The target was a response regulator receiver domain-containing protein from Arcticibacter, possibly just one domain of it. Its binding site was a largely helical surface with an adjoining loop, where hydrophobic side chains lay among acidic ones.

Target sequence: MTKKVVIIERDRDILEVVSYILVDAGYAVSAIGPEDVTLEYIISEKPNLILLDVINISKEGTALCKAIKDNPELGKIPVVALSTHLKPQLIKETCADDVMKKPFDIDELLQIVEEHI

Starting antibody Fv: VH: QVQLVQSGAEVKKPGASVKLSCKASGYTFTDYGMNWVRQAPGQGLEWIGRIYPENGKTSYAQKFQGRATLTADESTSTAYMELSSLRSEDTAVYFCARNEIINGNNLFDYWGQGTLVTVSS VL: DIQMTQSPSSLSASVGDRVTITCRASQSIFIFLNWYQQKPGKAPKLLIYAASKLQSGVPSRFSGSGSGTDFTLTISSLQPEDFATYYCQQVLRKPPTFGQGTKVEIK

Modelled complex:
Amino acid sequence: MTKKVVIIERDRDILEVVSYILVDAGYAVSAIGPEDVTLEYIISEKPNLILLDVINISKEGTALCKAIKDNPELGKIPVVALSTHLKPQLIKETCADDVMKKPFDIDELLQIVEEHI
Amino acid sequence: QVQLVQSGAEVKKPGASVKLSCKASGYTFTDYGMNWVRQAPGQGLEWIGRIYPENGKTSYAQKFQGRATLTADESTSTAYMELSSLRSEDTAVYFCARNEIINGNNLFDYWGQGTLVTVSS
Amino acid sequence: DIQMTQSPSSLSASVGDRVTITCRASQSIFIFLNWYQQKPGKAPKLLIYAASKLQSGVPSRFSGSGSGTDFTLTISSLQPEDFATYYCQQVLRKPPTFGQGTKVEIK
Repeated sequence: MTKKVVIIERDRDILEVVSYILVDAGYAVSAIGPEDVTLEYIISEKPNLILLDVINISKEGTALCKAIKDNPELGKIPVVALSTHLKPQLIKETCADDVMKKPFDIDELLQIVEEHI
Repeated sequence: QVQLVQSGAEVKKPGASVKLSCKASGYTFTDYGMNWVRQAPGQGLEWIGRIYPENGKTSYAQKFQGRATLTADESTSTAYMELSSLRSEDTAVYFCARNEIINGNNLFDYWGQGTLVTVSS
Repeated sequence: DIQMTQSPSSLSASVGDRVTITCRASQSIFIFLNWYQQKPGKAPKLLIYAASKLQSGVPSRFSGSGSGTDFTLTISSLQPEDFATYYCQQVLRKPPTFGQGTKVEIK
């Protein structure tokens, strides 16, 4: 069974690179910017893991992460946050199951996805 | 100014070990990985391995697995490469190079001046 | 390991010439390719990363292009300080591997 990752990220270069790496590793990938994403979109993609860009731990910065976790159809899906700024423990305590710090190595990306998917 | 200053030239006999150093300055040492690359006389570039000083995580080319050991000392901002069981084929200039990551792309943006290691009987 | 093959192995050129160096990967590496310049007795210097992005401080006469398996480094108007050996490097898969080099010599 091909595992599917949904990537939600505002930086188009990161979207392209992460999508390429994961497809090359054998995952199905759906990539979308945060301005275009809805919970209905994510539900329809049926992901096994969500990579989600989290800017900060404010109410606004974690709103989508919390909405995913509170949704009965999505709440069990692992969420790995992508973040340049925040301490991983603070993000994990807020909404995500794990954090990948930006910048990231290809091996770090593959490892964290494998650990949670 | 980012600067990587490497230890001086070494002459070794076959079977010995060598430990080279690379002292970093001008940036936060734990924010970047450190690569080691060698170049035999008149030859191209060969990657040995990489260490991330923040957590000590290492990776090595298969050719060097078991012979090369990479370490780092945060308190002195110094990376080390030890190569054991030296052979004449190990005669080369050994470089350290800082590992920058931009959107998953690893690039070696600053290099040390290189250390010549000569292995001869 | 991904093999990187450069062409030509060496070339002779005059100041002002347009110089093109190619690099081919044994399998697709997307855009995970860097270019370095090395002068005799010196460490390599990063020129281009991600196939086409110019490193800070590198003259704009250097450019890179390509994706997948075929990549090109171009020097639009060769200068006296550009006589050196040039290396491509893939960084998609461990071990990162270098091409064998292209020596650019004065004609």

All structures and binding effects described here were computed, and none was measured. Binder residues are marked HC (heavy chain) or LC (light chain) and numbered sequentially along each chain; unmarked residues are the target's.

In the starting model, LC F32 lay against V17, I21 and I106, while LC F30, LC L92 and LC S28 gathered around Y20. HC I101 covered P103 and F104, HC N103 met D13 and I14, and HC Y52 hydrogen-bonded to D105. Salt bridges joined LC K53 to D13, LC R93 to D24 and LC K94 to D107.

The first mutant, LC F30I, replaced the CDR-L1 ring that rested on Y20. Predicted binding was greatly reduced. The complex could not be modelled reliably, but a branched aliphatic side chain may have been a poorer partner for tyrosine than a flat ring.

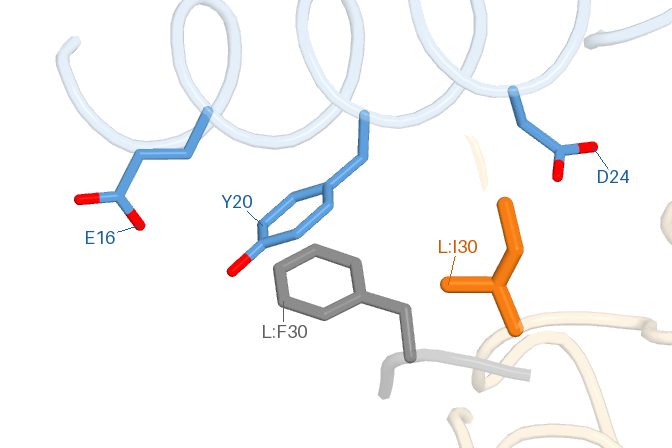
LC F30I is shown near E16, Y20 and D24, with the old side chain gray, the new one orange and target residues blue. In every panel, a dashed line is a polar contact in that particular model; some don't hold up in repeat predictions, and the text doesn't count them.

HC R50H changed a CDR-H2 arginine that had no consistent contact with the target. It reduced predicted binding. No dependable pose emerged, and the contacts did not explain the loss.

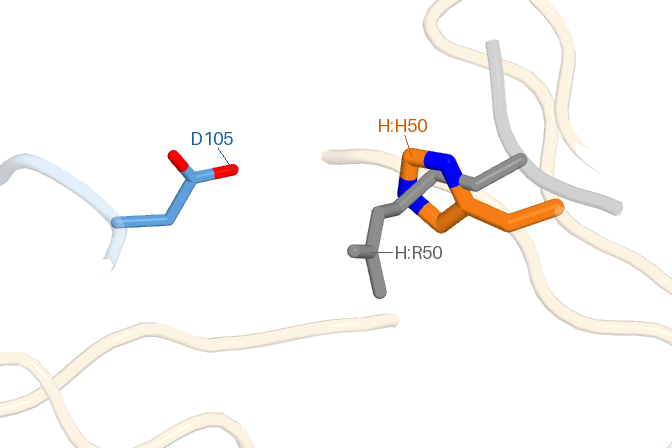
HC R50H is shown with target D105.

In CDR-H3, HC G104L added a side chain where glycine had only grazed V17, F104 and I106. Predicted binding improved, and this became the best design so far. The leucine packed against V17, V18, F104, D105, I106 and L109, probably filling a mostly hydrophobic hollow that glycine had left empty. LC F30 also reached V17, while LC S28 lost its hydrogen bond to Y20 and LC L92 its packing there.

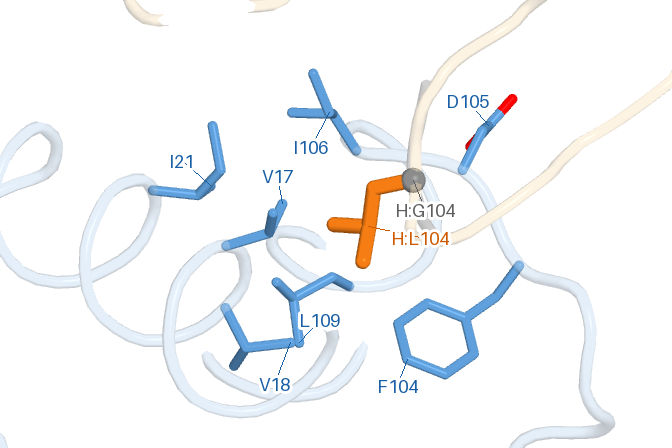
HC G104L is shown among target V17, V18, I21, F104, D105, I106 and L109.

Next, HC N106H replaced a CDR-H3 asparagine in faint contact with D105. The result was a large reduction in predicted binding. Without a trustworthy pose, the cause remained unclear.

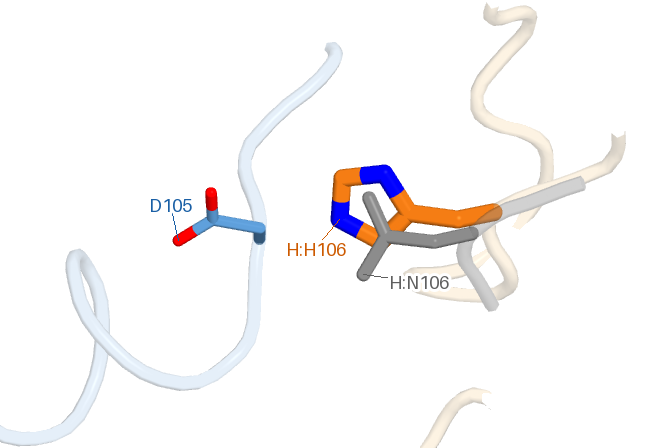
HC N106H is shown beside target D105.

HC N105L altered the neighbouring asparagine, which made no lasting target contact. Predicted binding was essentially unchanged, and the substitution was not kept. Leucine found no partner either, suggesting that extra hydrophobic bulk offered little where it did not meet the target.

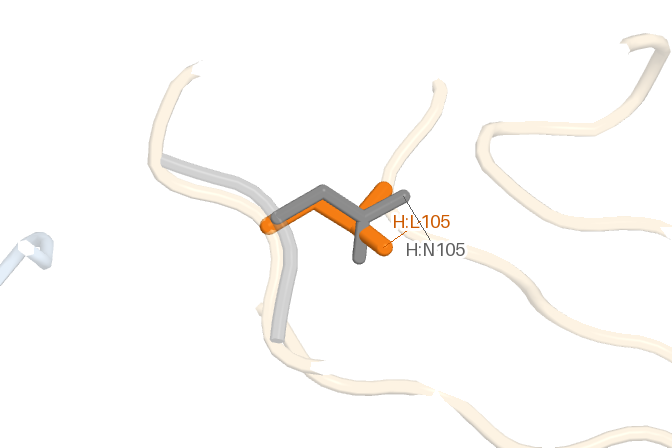
HC N105L is shown with no target residue close enough to draw.

HC L104I+LC F32M changed both the leucine in the hollow and the CDR-L1 ring on V17, I21 and I106. Against the best design so far, predicted binding was reduced. Isoleucine kept most of the leucine's contacts, trading L109 for I21, and LC S28 regained its hydrogen bond, but methionine only brushed V17. Loss of the ring's packing seemed the likelier cause, although neither substitution was tested alone.

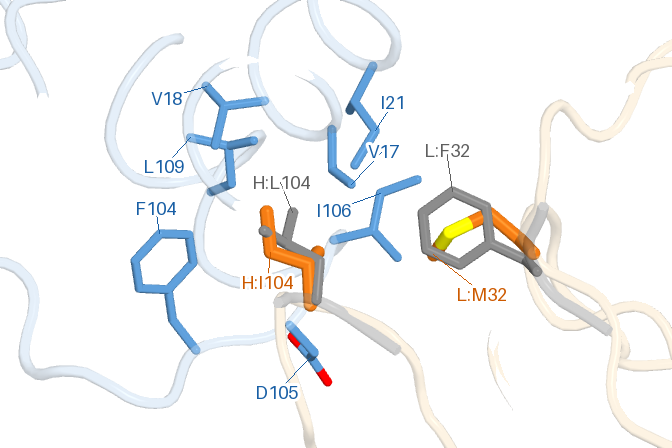
HC L104I+LC F32M is shown with target V17, V18, I21, F104, D105, I106 and L109.

HC Y52R+HC N99D replaced the CDR-H2 tyrosine bonded to D105 and a CDR-H3 asparagine with no regular target contact. The pair improved predicted binding and was carried forward. Arginine formed a salt bridge with D105, while the aspartate stayed off the target. LC L92 returned to Y20, and the salt bridges of LC K53 and LC K94 disappeared. A positive charge plausibly suited this acidic edge, but the two substitutions' contributions could not be separated.

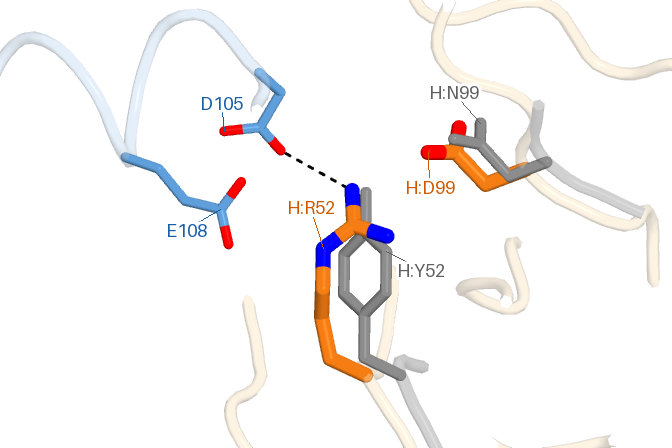
HC Y52R+HC N99D is shown with target D105 and E108.

In HC L104E+LC F30I, the outgoing leucine had touched V17, V18, F104 and I106, and the phenylalanine E16 and Y20. Predicted binding was sharply reduced, with no reliable placement of the antibody. Burying a carboxylate among hydrophobic residues was probably costly, though LC F30I had already been harmful alone.

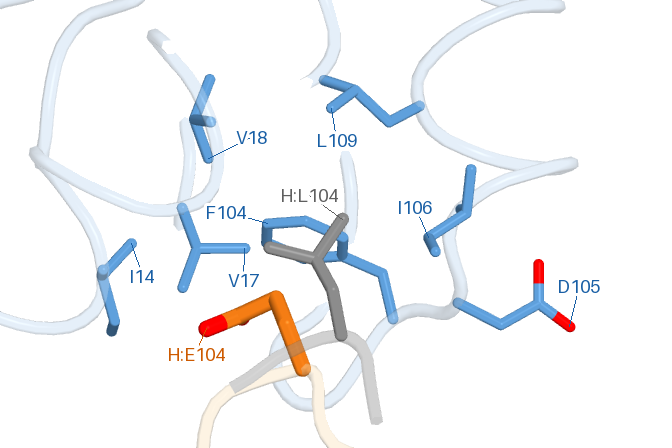
HC L104E is shown with target I14, V17, V18, F104, D105, I106 and L109.

HC R52Y+LC F30N restored tyrosine in place of the arginine paired with D105 and put a small amide in place of the ring on E16 and Y20. This mutant strongly reduced predicted binding and yielded no convincing complex. Losing the ring, the salt bridge or both could have been responsible.

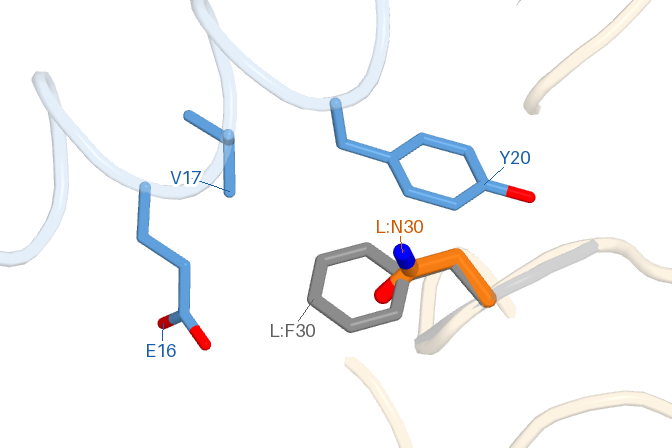
LC F30N is laid onto the earlier design's pose, with target E16, V17 and Y20.

HC N106H+LC L92F revisited the asparagine skimming D105 and changed the CDR-L3 leucine on Y20. Predicted binding was improved, and both substitutions joined the best design so far. Histidine packed against D105 and hydrogen-bonded to it, while phenylalanine settled on I21 and I106. D105 also gained contact with HC L104 but lost its salt bridge to HC R52 and its packing with HC I101, and LC F30 left E16. Since the same histidine had been damaging earlier, its effect apparently depended on context, whether LC F92 or the intervening HC Y52R+HC N99D.

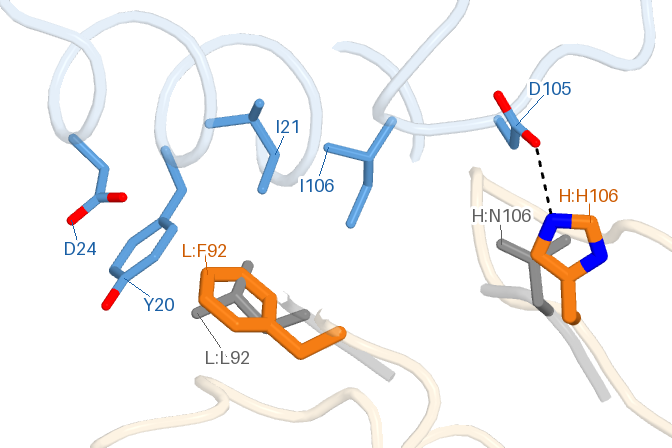
HC N106H+LC L92F is shown with target Y20, I21, D24, D105 and I106.

LC S28I enlarged a CDR-L1 serine that by then only lightly touched Y20. A large reduction in predicted binding followed. Isoleucine made no stable target contact and LC F30 gained one with D24, changes that did not account for so great a loss.

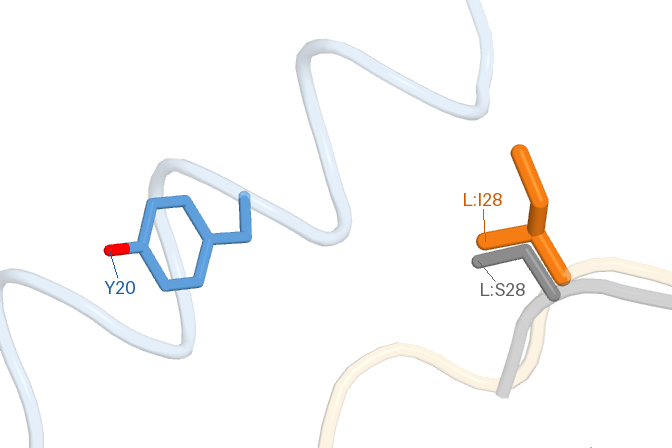
LC S28I is shown near target Y20.

LC F30I was then tried on the best design so far, in which the ring lay on V17 and Y20. Predicted binding was reduced. Isoleucine held Y20 but not V17, suggesting that the larger ring was better able to span both.

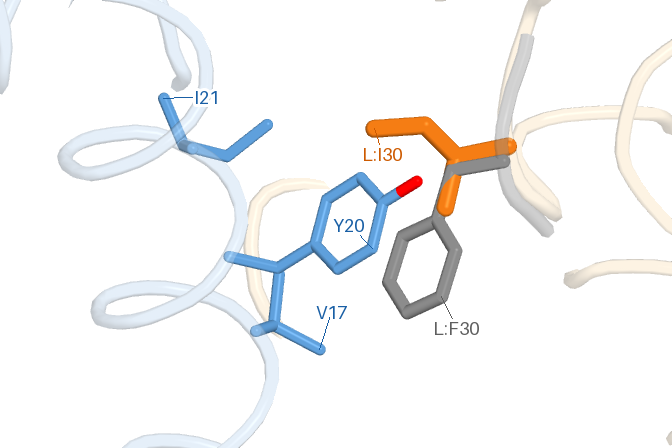
LC F30I is shown with target V17, Y20 and I21.

In CDR-L2, LC K53G removed a lysine side chain in marginal contact with D13. This improved predicted binding, and the substitution was retained. Glycine made no persistent target contact, so the interface offered no clear explanation.

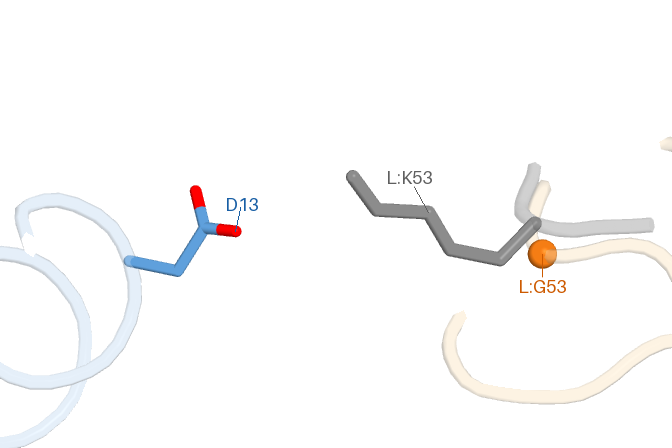
LC K53G is shown with target D13.

HC N103Q+LC F32H changed a CDR-H3 asparagine loosely touching D13, I14 and V17, along with the ring on V17, I21 and I106. Predicted binding was heavily reduced. Glutamine gained a hydrogen bond to D13, but histidine kept only I106. The smaller, more polar ring probably covered the hydrophobic patch poorly, although the glutamine's share was unknown.

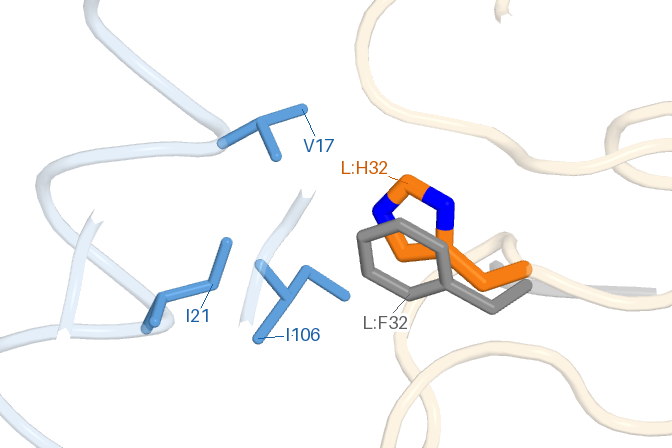
LC F32H is shown with target V17, I21 and I106.

The best design overall carried HC Y52R+HC N99D+HC G104L+HC N106H+LC K53G+LC L92F. Its predicted binding was greatly improved over the start, and its interface was modelled with confidence.

Final sequence: VH: QVQLVQSGAEVKKPGASVKLSCKASGYTFTDYGMNWVRQAPGQGLEWIGRIRPENGKTSYAQKFQGRATLTADESTSTAYMELSSLRSEDTAVYFCARDEIINLNHLFDYWGQGTLVTVSS VL: DIQMTQSPSSLSASVGDRVTITCRASQSIFIFLNWYQQKPGKAPKLLIYAASGLQSGVPSRFSGSGSGTDFTLTISSLQPEDFATYYCQQVFRKPPTFGQGTKVEIK

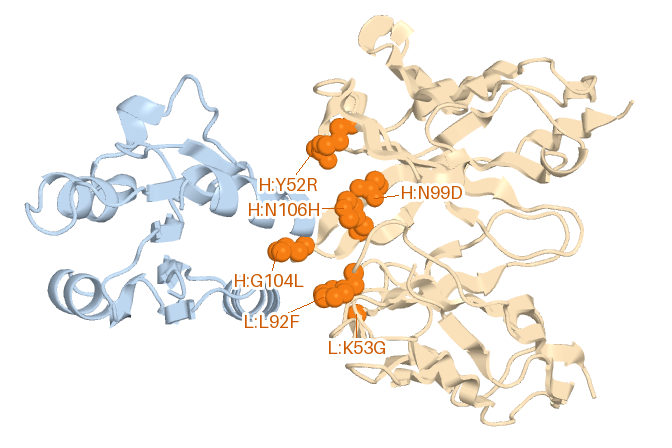
The whole final complex is shown with the target pale blue, the binder pale orange and side chains that differ from the start as orange spheres.

For this target, the predictions favored a hydrophobic centre with polar partners around it. The clearest packing gain came from leucine at HC 104, reaching between V17, V18, F104 and I106. Phenylalanines at LC 30, LC 32 and LC 92 together covered V17, Y20, I21 and I106, while HC I101 lay on P103 and F104. At the rim, LC R93 paired with D24, HC E54 paired with K101, and HC H106 hydrogen-bonded to D105, though that histidine was favored only alongside other substitutions. Lysine at LC 53 was dispensable. The predictions argued against giving up the ring at LC 30, isoleucine at LC 28 and histidine at HC 50 and, on the evidence of double mutants only, against replacing LC F32 or putting a negative charge at HC 104.